# A nanobody against a PucR family regulator, change by change

## The starting pose

The target was a PucR family transcriptional regulator from Actinomycetes, possibly one domain of a longer protein. The binder was a nanobody, a single antibody domain that recognizes its target mainly through three loops, CDR1 to CDR3. Both the structures and the verdicts on binding here came from a computational model judging predicted interfaces, not from experiments, so whether any design really binds is unknown.

Target sequence: MSPSKDLLRTAEVFLDAGGVASIAAAHLHVHRTTLYYRLSRITETTGLDLQDGLDRLTLHLAIKAAKVCGYL

Starting design: QVQLVESGGGLAKPGGSLRLSCVATGTDLRYGIVGWYRQAPGKDRELVAEINILGSTNYADSVKGRFTISRDDAKNAVYLQMSDLKSEDTAVYYCNIDIPPSGPDSSSHESYWGQGTRVTVSS

Numbering runs sequentially along each chain, not by an antibody scheme.

The nanobody was predicted to sit on a target helix running from R32 to E44 and on the loop just before it, H29 to H31. From CDR1, Y31 packed on the target's Y37, and I33 on R32, T33 and Y36. From CDR2, E50 formed a salt bridge with R32, while N52, I53 and L54 gathered around Y36, with L54 also reaching L39 and S40. From CDR3, P100 packed on T33 and Y37, S106 packed on V30 and T34 and paired backbone to backbone with H31, and H109 packed on and hydrogen-bonded to H31. This design was the first incumbent.

## The CDR2 tip and the CDR3 rim

The first variant carried L54I and S108N. L54 packed on the target's Y36, L39 and S40; S108 only brushed H31 and T33.

With L54I and S108N introduced, binding to the target was predicted to weaken, and the incumbent stayed. The model could not place either new residue with confidence, so the contacts don't explain the loss.

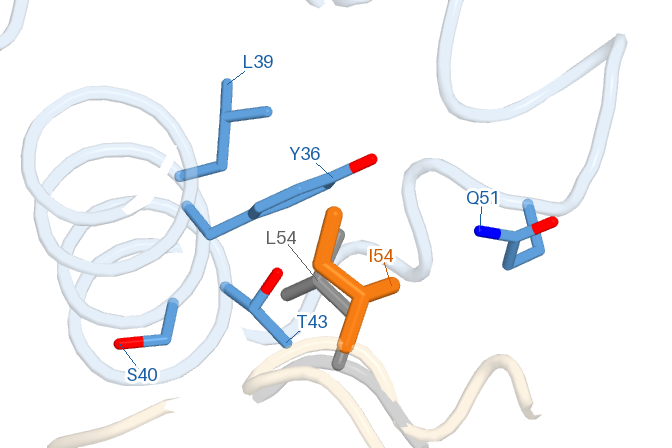
Binder change L54I beside the target's Y36, L39 and Q51, with the old side chain gray, the new one orange and target residues blue. Throughout, dashed lines are the polar contacts of just the one model drawn; the text follows the consensus of the predictions, so the two can differ.

The next variant paired S106V with S107M. S106 packed on V30 and T34 and shared its backbone hydrogen bond with H31; its neighbor S107 lightly touched H29, V30 and H31.

Here S106V and S107M raised predicted binding, and both were carried forward. V106 kept all of S106's contacts, backbone bond included, while M107 now packed on H29 and V30. The larger, greasier side chains probably suited this patch, though the pair was not separated.

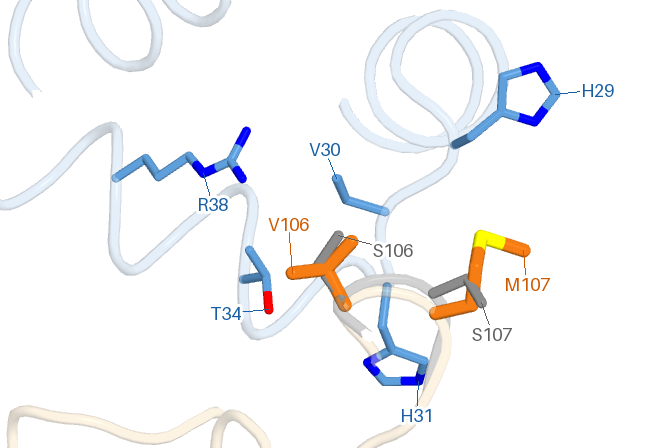
Binder changes S106V and S107M near the target's H29, V30, H31 and T34.

Next came L54K with V106S, the latter restoring the original serine. L54 now packed on Y36, L39 and Q51, and V106 on V30 and T34.

Predicted binding was examined for the L54K and V106S variant, and the result was a large loss relative to the incumbent, which stayed. No reliable placement emerged. A charged lysine was probably a poor substitute for leucine beside L39, but the serine may have contributed too.

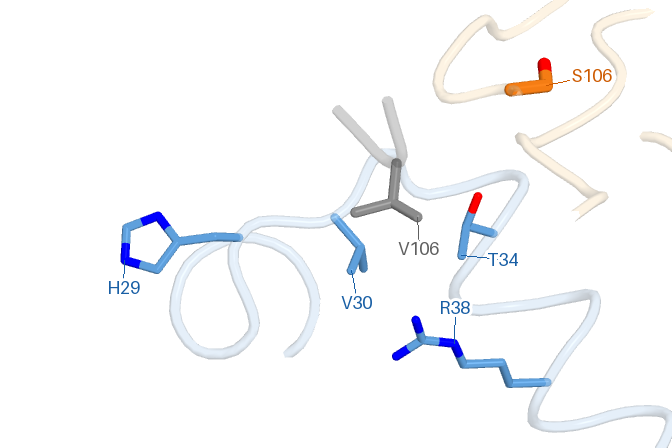
Binder change V106S, laid onto the earlier design's pose, near the target's V30 and T34.

N52D and S108D followed. N52 packed on and hydrogen-bonded to the target's Y36, and S108 still grazed H31 and T33.

With N52D and S108D in the binder, binding was predicted to weaken, so neither was kept. The model was unsure where both aspartates sat, and the contacts give no clear reason.

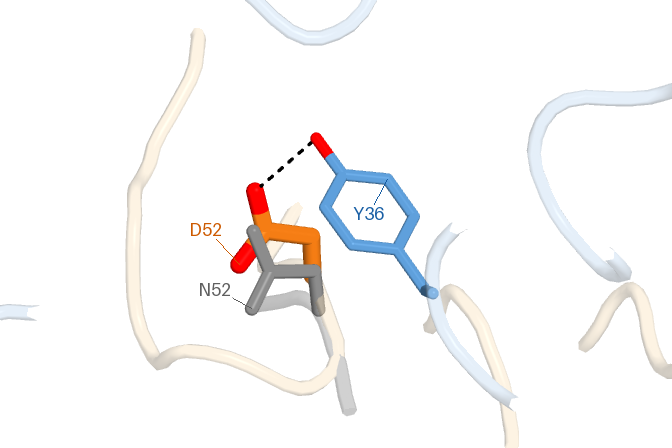
Binder change N52D facing the target's Y36.

## CDR2 and CDR3 around R32

The next variant combined I53G with D98E. I53 packed on the target's Y36 and Y37; D98 made only slight contact with T33.

Here I53G and D98E raised predicted binding, and both joined the incumbent. G53 kept just a light touch on Y36 and S40, but E98 gained a salt bridge with R32, which E50 also engaged. That added charge pairing may have outweighed the lost packing, although the changes were never tested apart.

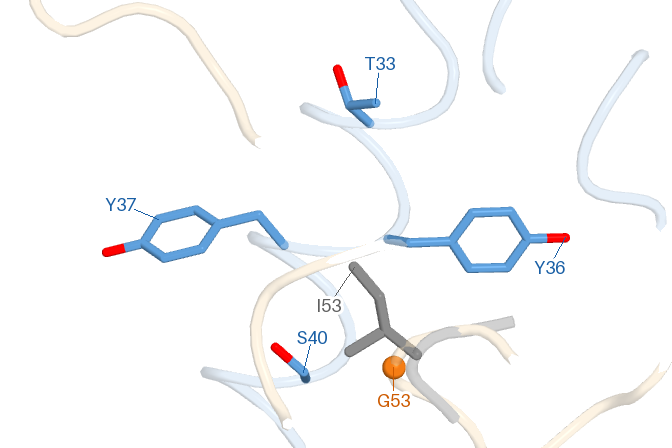
Binder change I53G near the target's Y36, Y37 and S40.

E50I then came with M107K. E50 held its salt bridge with R32, and M107 packed on H29 and V30.

Predicted binding was examined for the E50I and M107K variant, and the result was a large loss against the incumbent, which was retained. Neither residue could be placed confidently. Isoleucine cannot pair with arginine's charge, a likely part of the problem, but M107K blurs the case.

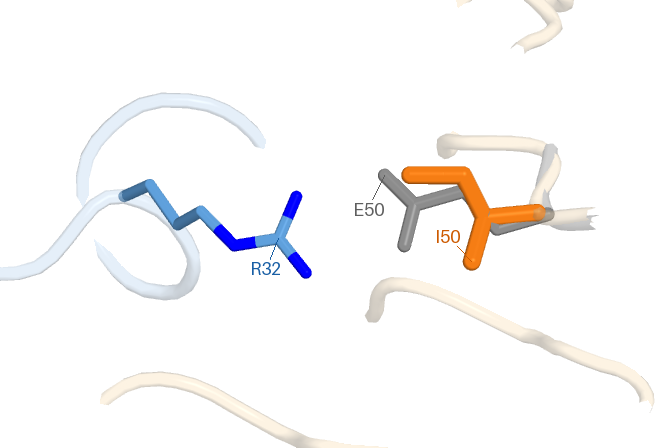
Binder change E50I, laid onto the earlier design's pose, opposite the target's R32.

E98D, I99T and S108L were tried together. E98 bridged to R32, while I99 lightly met T33 and S108 lightly met H31 and T33.

With these three changes, binding was predicted to weaken, and the incumbent stood. T99 and L108 kept the same faint contacts, but D98 lost the salt bridge and only skimmed T33. Aspartate carries the same charge on a shorter side chain, so reach may have mattered.

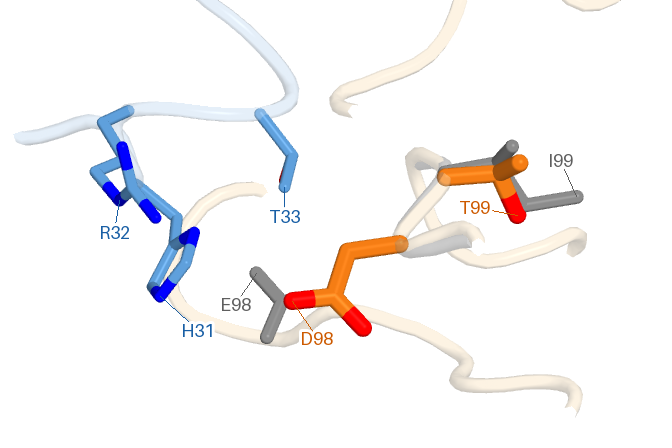
Binder changes E98D and I99T near the target's R32 and T33.

## The middle of the interface

The next variant changed I33L, P100Y and H109F. I33 packed on the target's R32, T33 and Y36; P100 on T33, T34 and Y37; H109 on H31 and T33, with a hydrogen bond to H31.

Here I33L, P100Y and H109F sharply lowered predicted binding, and none was kept. The new residues had no dependable positions. Phenylalanine's side chain cannot form a hydrogen bond like histidine's, which may have hurt, but three changes at once leave the cause open.

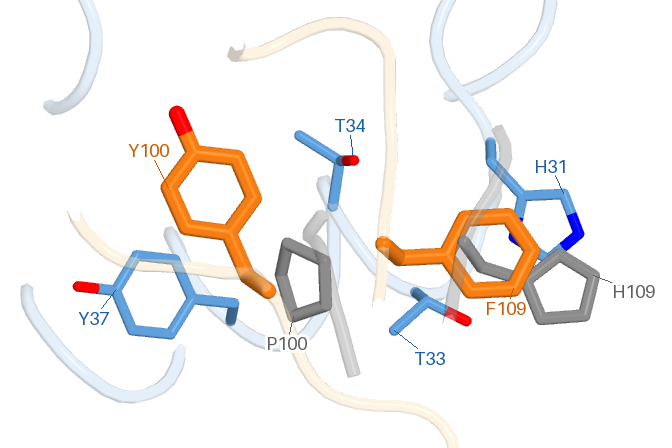
Binder changes P100Y and H109F near the target's H31, T33 and Y37.

L54V and I99L came next. L54 packed on Y36, L39 and L50, and I99 lightly touched T33.

Predicted binding was examined for the L54V and I99L variant, and the result was a large loss relative to the incumbent, which remained. The pose was again uncertain. Valine is smaller than leucine and may have filled the greasy pocket less well, though I99L was not ruled out.

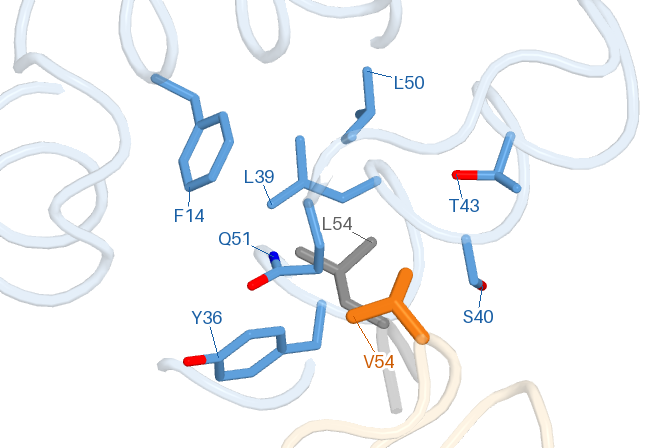
Binder change L54V, laid onto the earlier design's pose, near the target's Y36, L39 and L50.

N52K, L54E and S56D put three charged residues into CDR2. N52 packed on and hydrogen-bonded to Y36, L54 packed on Y36, L39 and L50, and S56 hydrogen-bonded to Q51.

With these changes, binding was predicted to weaken greatly, and all three were dropped. None of them could be located with confidence. Glutamate's charge was probably unwelcome between L39 and L50, but its share of the loss is unknown.

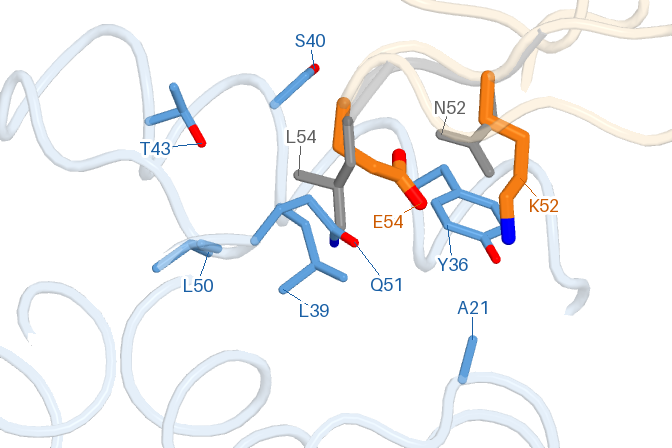
Binder changes N52K and L54E, laid onto the earlier design's pose, near the target's Y36, L39 and L50.

## The CDR1 and CDR2 edge

D28T, L54I and I99V made up the next variant. D28 had no steady contact with the target, L54 packed on Y36, L39 and L50, and I99 lightly touched T33.

Here D28T, L54I and I99V raised predicted binding, and all three were carried forward. I54 kept L54's packing, added F14, and gained a backbone hydrogen bond to Q51. G55's backbone also bonded to Q51, and the binder's R30 now packed on E44. T28 still touched nothing steadily, and V99 stayed light. The extra CDR2 contacts may explain the gain, but L54I had also featured in the losing first variant, so its value seems to depend on its surroundings or partners.

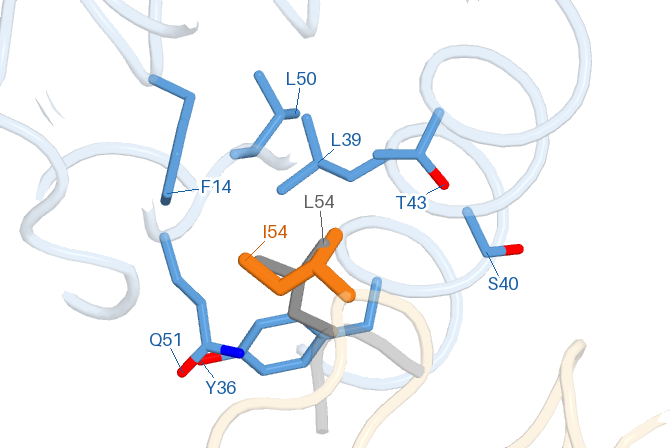
Binder change L54I near the target's F14, Y36, L39, L50 and Q51.

N52Y was then combined with G55Q. N52 packed on and hydrogen-bonded to Y36; G55 held its backbone bond to Q51.

Predicted binding was examined for the N52Y and G55Q variant, and the result was a large loss against the incumbent, which stayed. Y52 still packed on Y36 but lost the hydrogen bond, and Q55 swapped its bond for a light touch on D49. I54 gained T43 but lost F14 and Y36, and R30 lost E44. The bulkier side chains may have disturbed the loop.

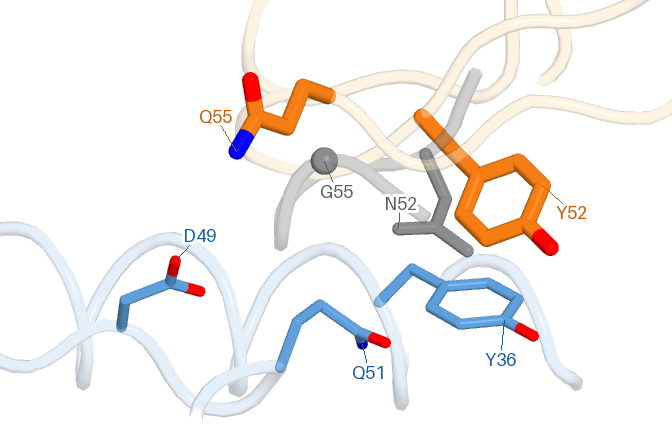
Binder changes N52Y and G55Q near the target's Y36, D49 and Q51.

Y31S, N52Y and S108N followed. Y31 packed on Y37, R41 and E44 and hydrogen-bonded to E44; N52 and S108 had the contacts already described.

With Y31S, N52Y and S108N introduced, binding was predicted to weaken greatly, and the incumbent held. S31 kept only Y37, Y52 again lost its bond to Y36, and N108's faint contacts were unchanged. R30 lost E44, and I54 lost F14 and L50. Serine is far smaller than tyrosine, which probably accounts for the contacts missing at position 31.

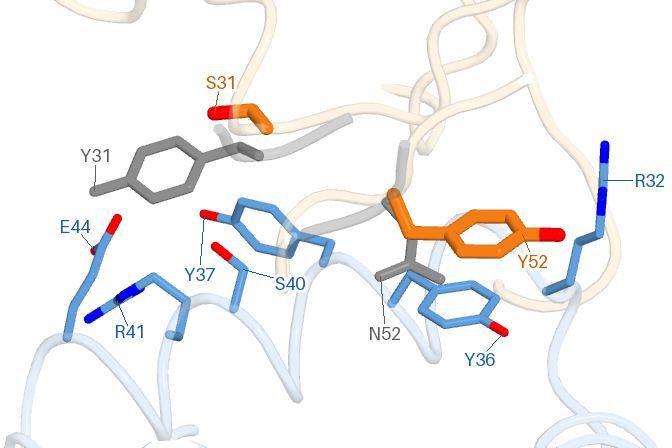
Binder changes Y31S and N52Y near the target's Y36, Y37, R41 and E44.

The next variant carried I54L and M107S, both returning to starting residues. I54 packed on F14, Y36, L39 and L50, with its backbone bonded to Q51; M107 packed on H29 and V30.

Here I54L and M107S lowered predicted binding, so the incumbent stayed. L54 kept everything except F14, while S107 fell back to light contact with the H29 to H31 loop. G55 lost its bond to Q51, and P100 lost T33. Serine's small size offers less packing surface, but the two reversions cannot be separated.

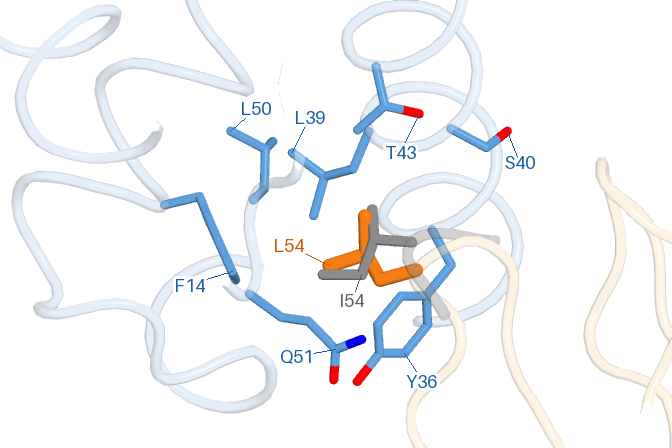
Binder change I54L near the target's F14, Y36, L39 and L50.

## CDR2 and CDR3 together

S56R came with E98N. S56 lightly touched Q51, and E98 bridged to R32.

Predicted binding was examined for the S56R and E98N variant, and the result was a loss relative to the incumbent, which was kept. The binder's R56 gained much: packing on F14 and Q51, and side-chain hydrogen bonds to Y36, Q51 and the backbone of G19. It also sat close to the target's own R56, a like charge. N98 lost the salt bridge, N52 its bond to Y36, and I54 both F14 and its bond to Q51. Lost charge pairing and new repulsion may together have outweighed the gains.

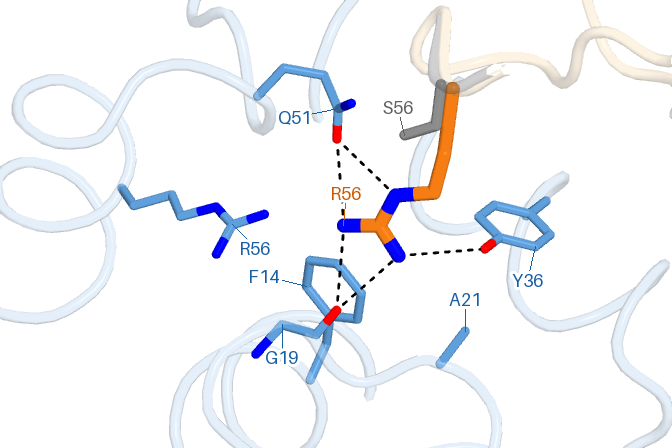
Binder change S56R near the target's F14, G19, Y36, Q51 and R56.

G53I was tried with V106S, again restoring two starting residues. G53 lightly touched Y36, S40 and T43; V106 packed on V30 and T34 and held its backbone bond to H31.

With G53I and V106S, binding was predicted to weaken greatly, and neither was adopted. No confident arrangement was found, so the contacts cannot say which reversion mattered more.

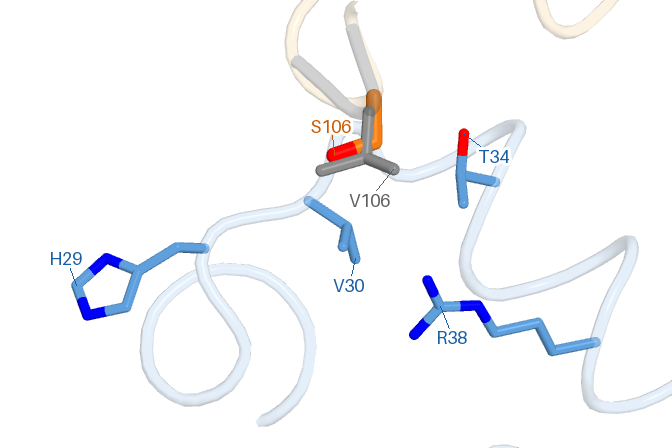
Binder change V106S, laid onto the earlier design's pose, near the target's V30 and T34.

## The final design

The overall best was the incumbent formed by D28T, L54I and I99V on top of S106V, S107M, I53G and D98E. Its binding was predicted to be far better than the starting design's, with a confidently modelled interface.

Final design: QVQLVESGGGLAKPGGSLRLSCVATGTTLRYGIVGWYRQAPGKDRELVAEINGIGSTNYADSVKGRFTISRDDAKNAVYLQMSDLKSEDTAVYYCNIEVPPSGPDVMSHESYWGQGTRVTVSS

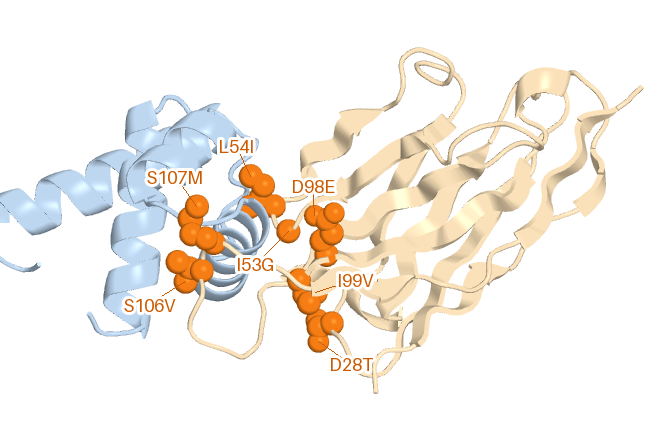
The whole final complex, with the target pale blue, the binder pale orange, and the side chains that differ from the start as orange spheres.

## What this target wants from a binder

The predictions favor negative charge facing the target's R32. Glutamate at binder positions 50 and 98 supplied it, and every variant that lost either salt bridge fared worse, though always alongside other changes.

Position 54 favors a greasy side chain of sufficient size against Y36, L39 and L50. Lysine, glutamate and valine all appeared in large losses. Isoleucine served the final design, but its mixed record against leucine argues for judging it in context.

N52, which both packs on and hydrogen-bonds to Y36, is best kept: aspartate, lysine and tyrosine all came with losses. Glycine at 53 and 55 looks sensible in this loop, and at 56 neither aspartate nor arginine helped its variant.

On the H29 to H31 loop, valine at 106 and methionine at 107 are favored over the serines they replaced, while H109 offers both packing and a hydrogen bond to H31. In CDR1, Y31 reaches Y37, R41 and E44, and I33 covers R32, T33 and Y36. I33, P100 and H109 were changed only together, so the individual importance of each remains open.

The main things to avoid are charge in the greasy pocket around position 54, loss of the acids facing R32, and new positive charge near the target's R56. New contacts alone are no guarantee: S56R made several, yet its variant was still predicted to bind less well.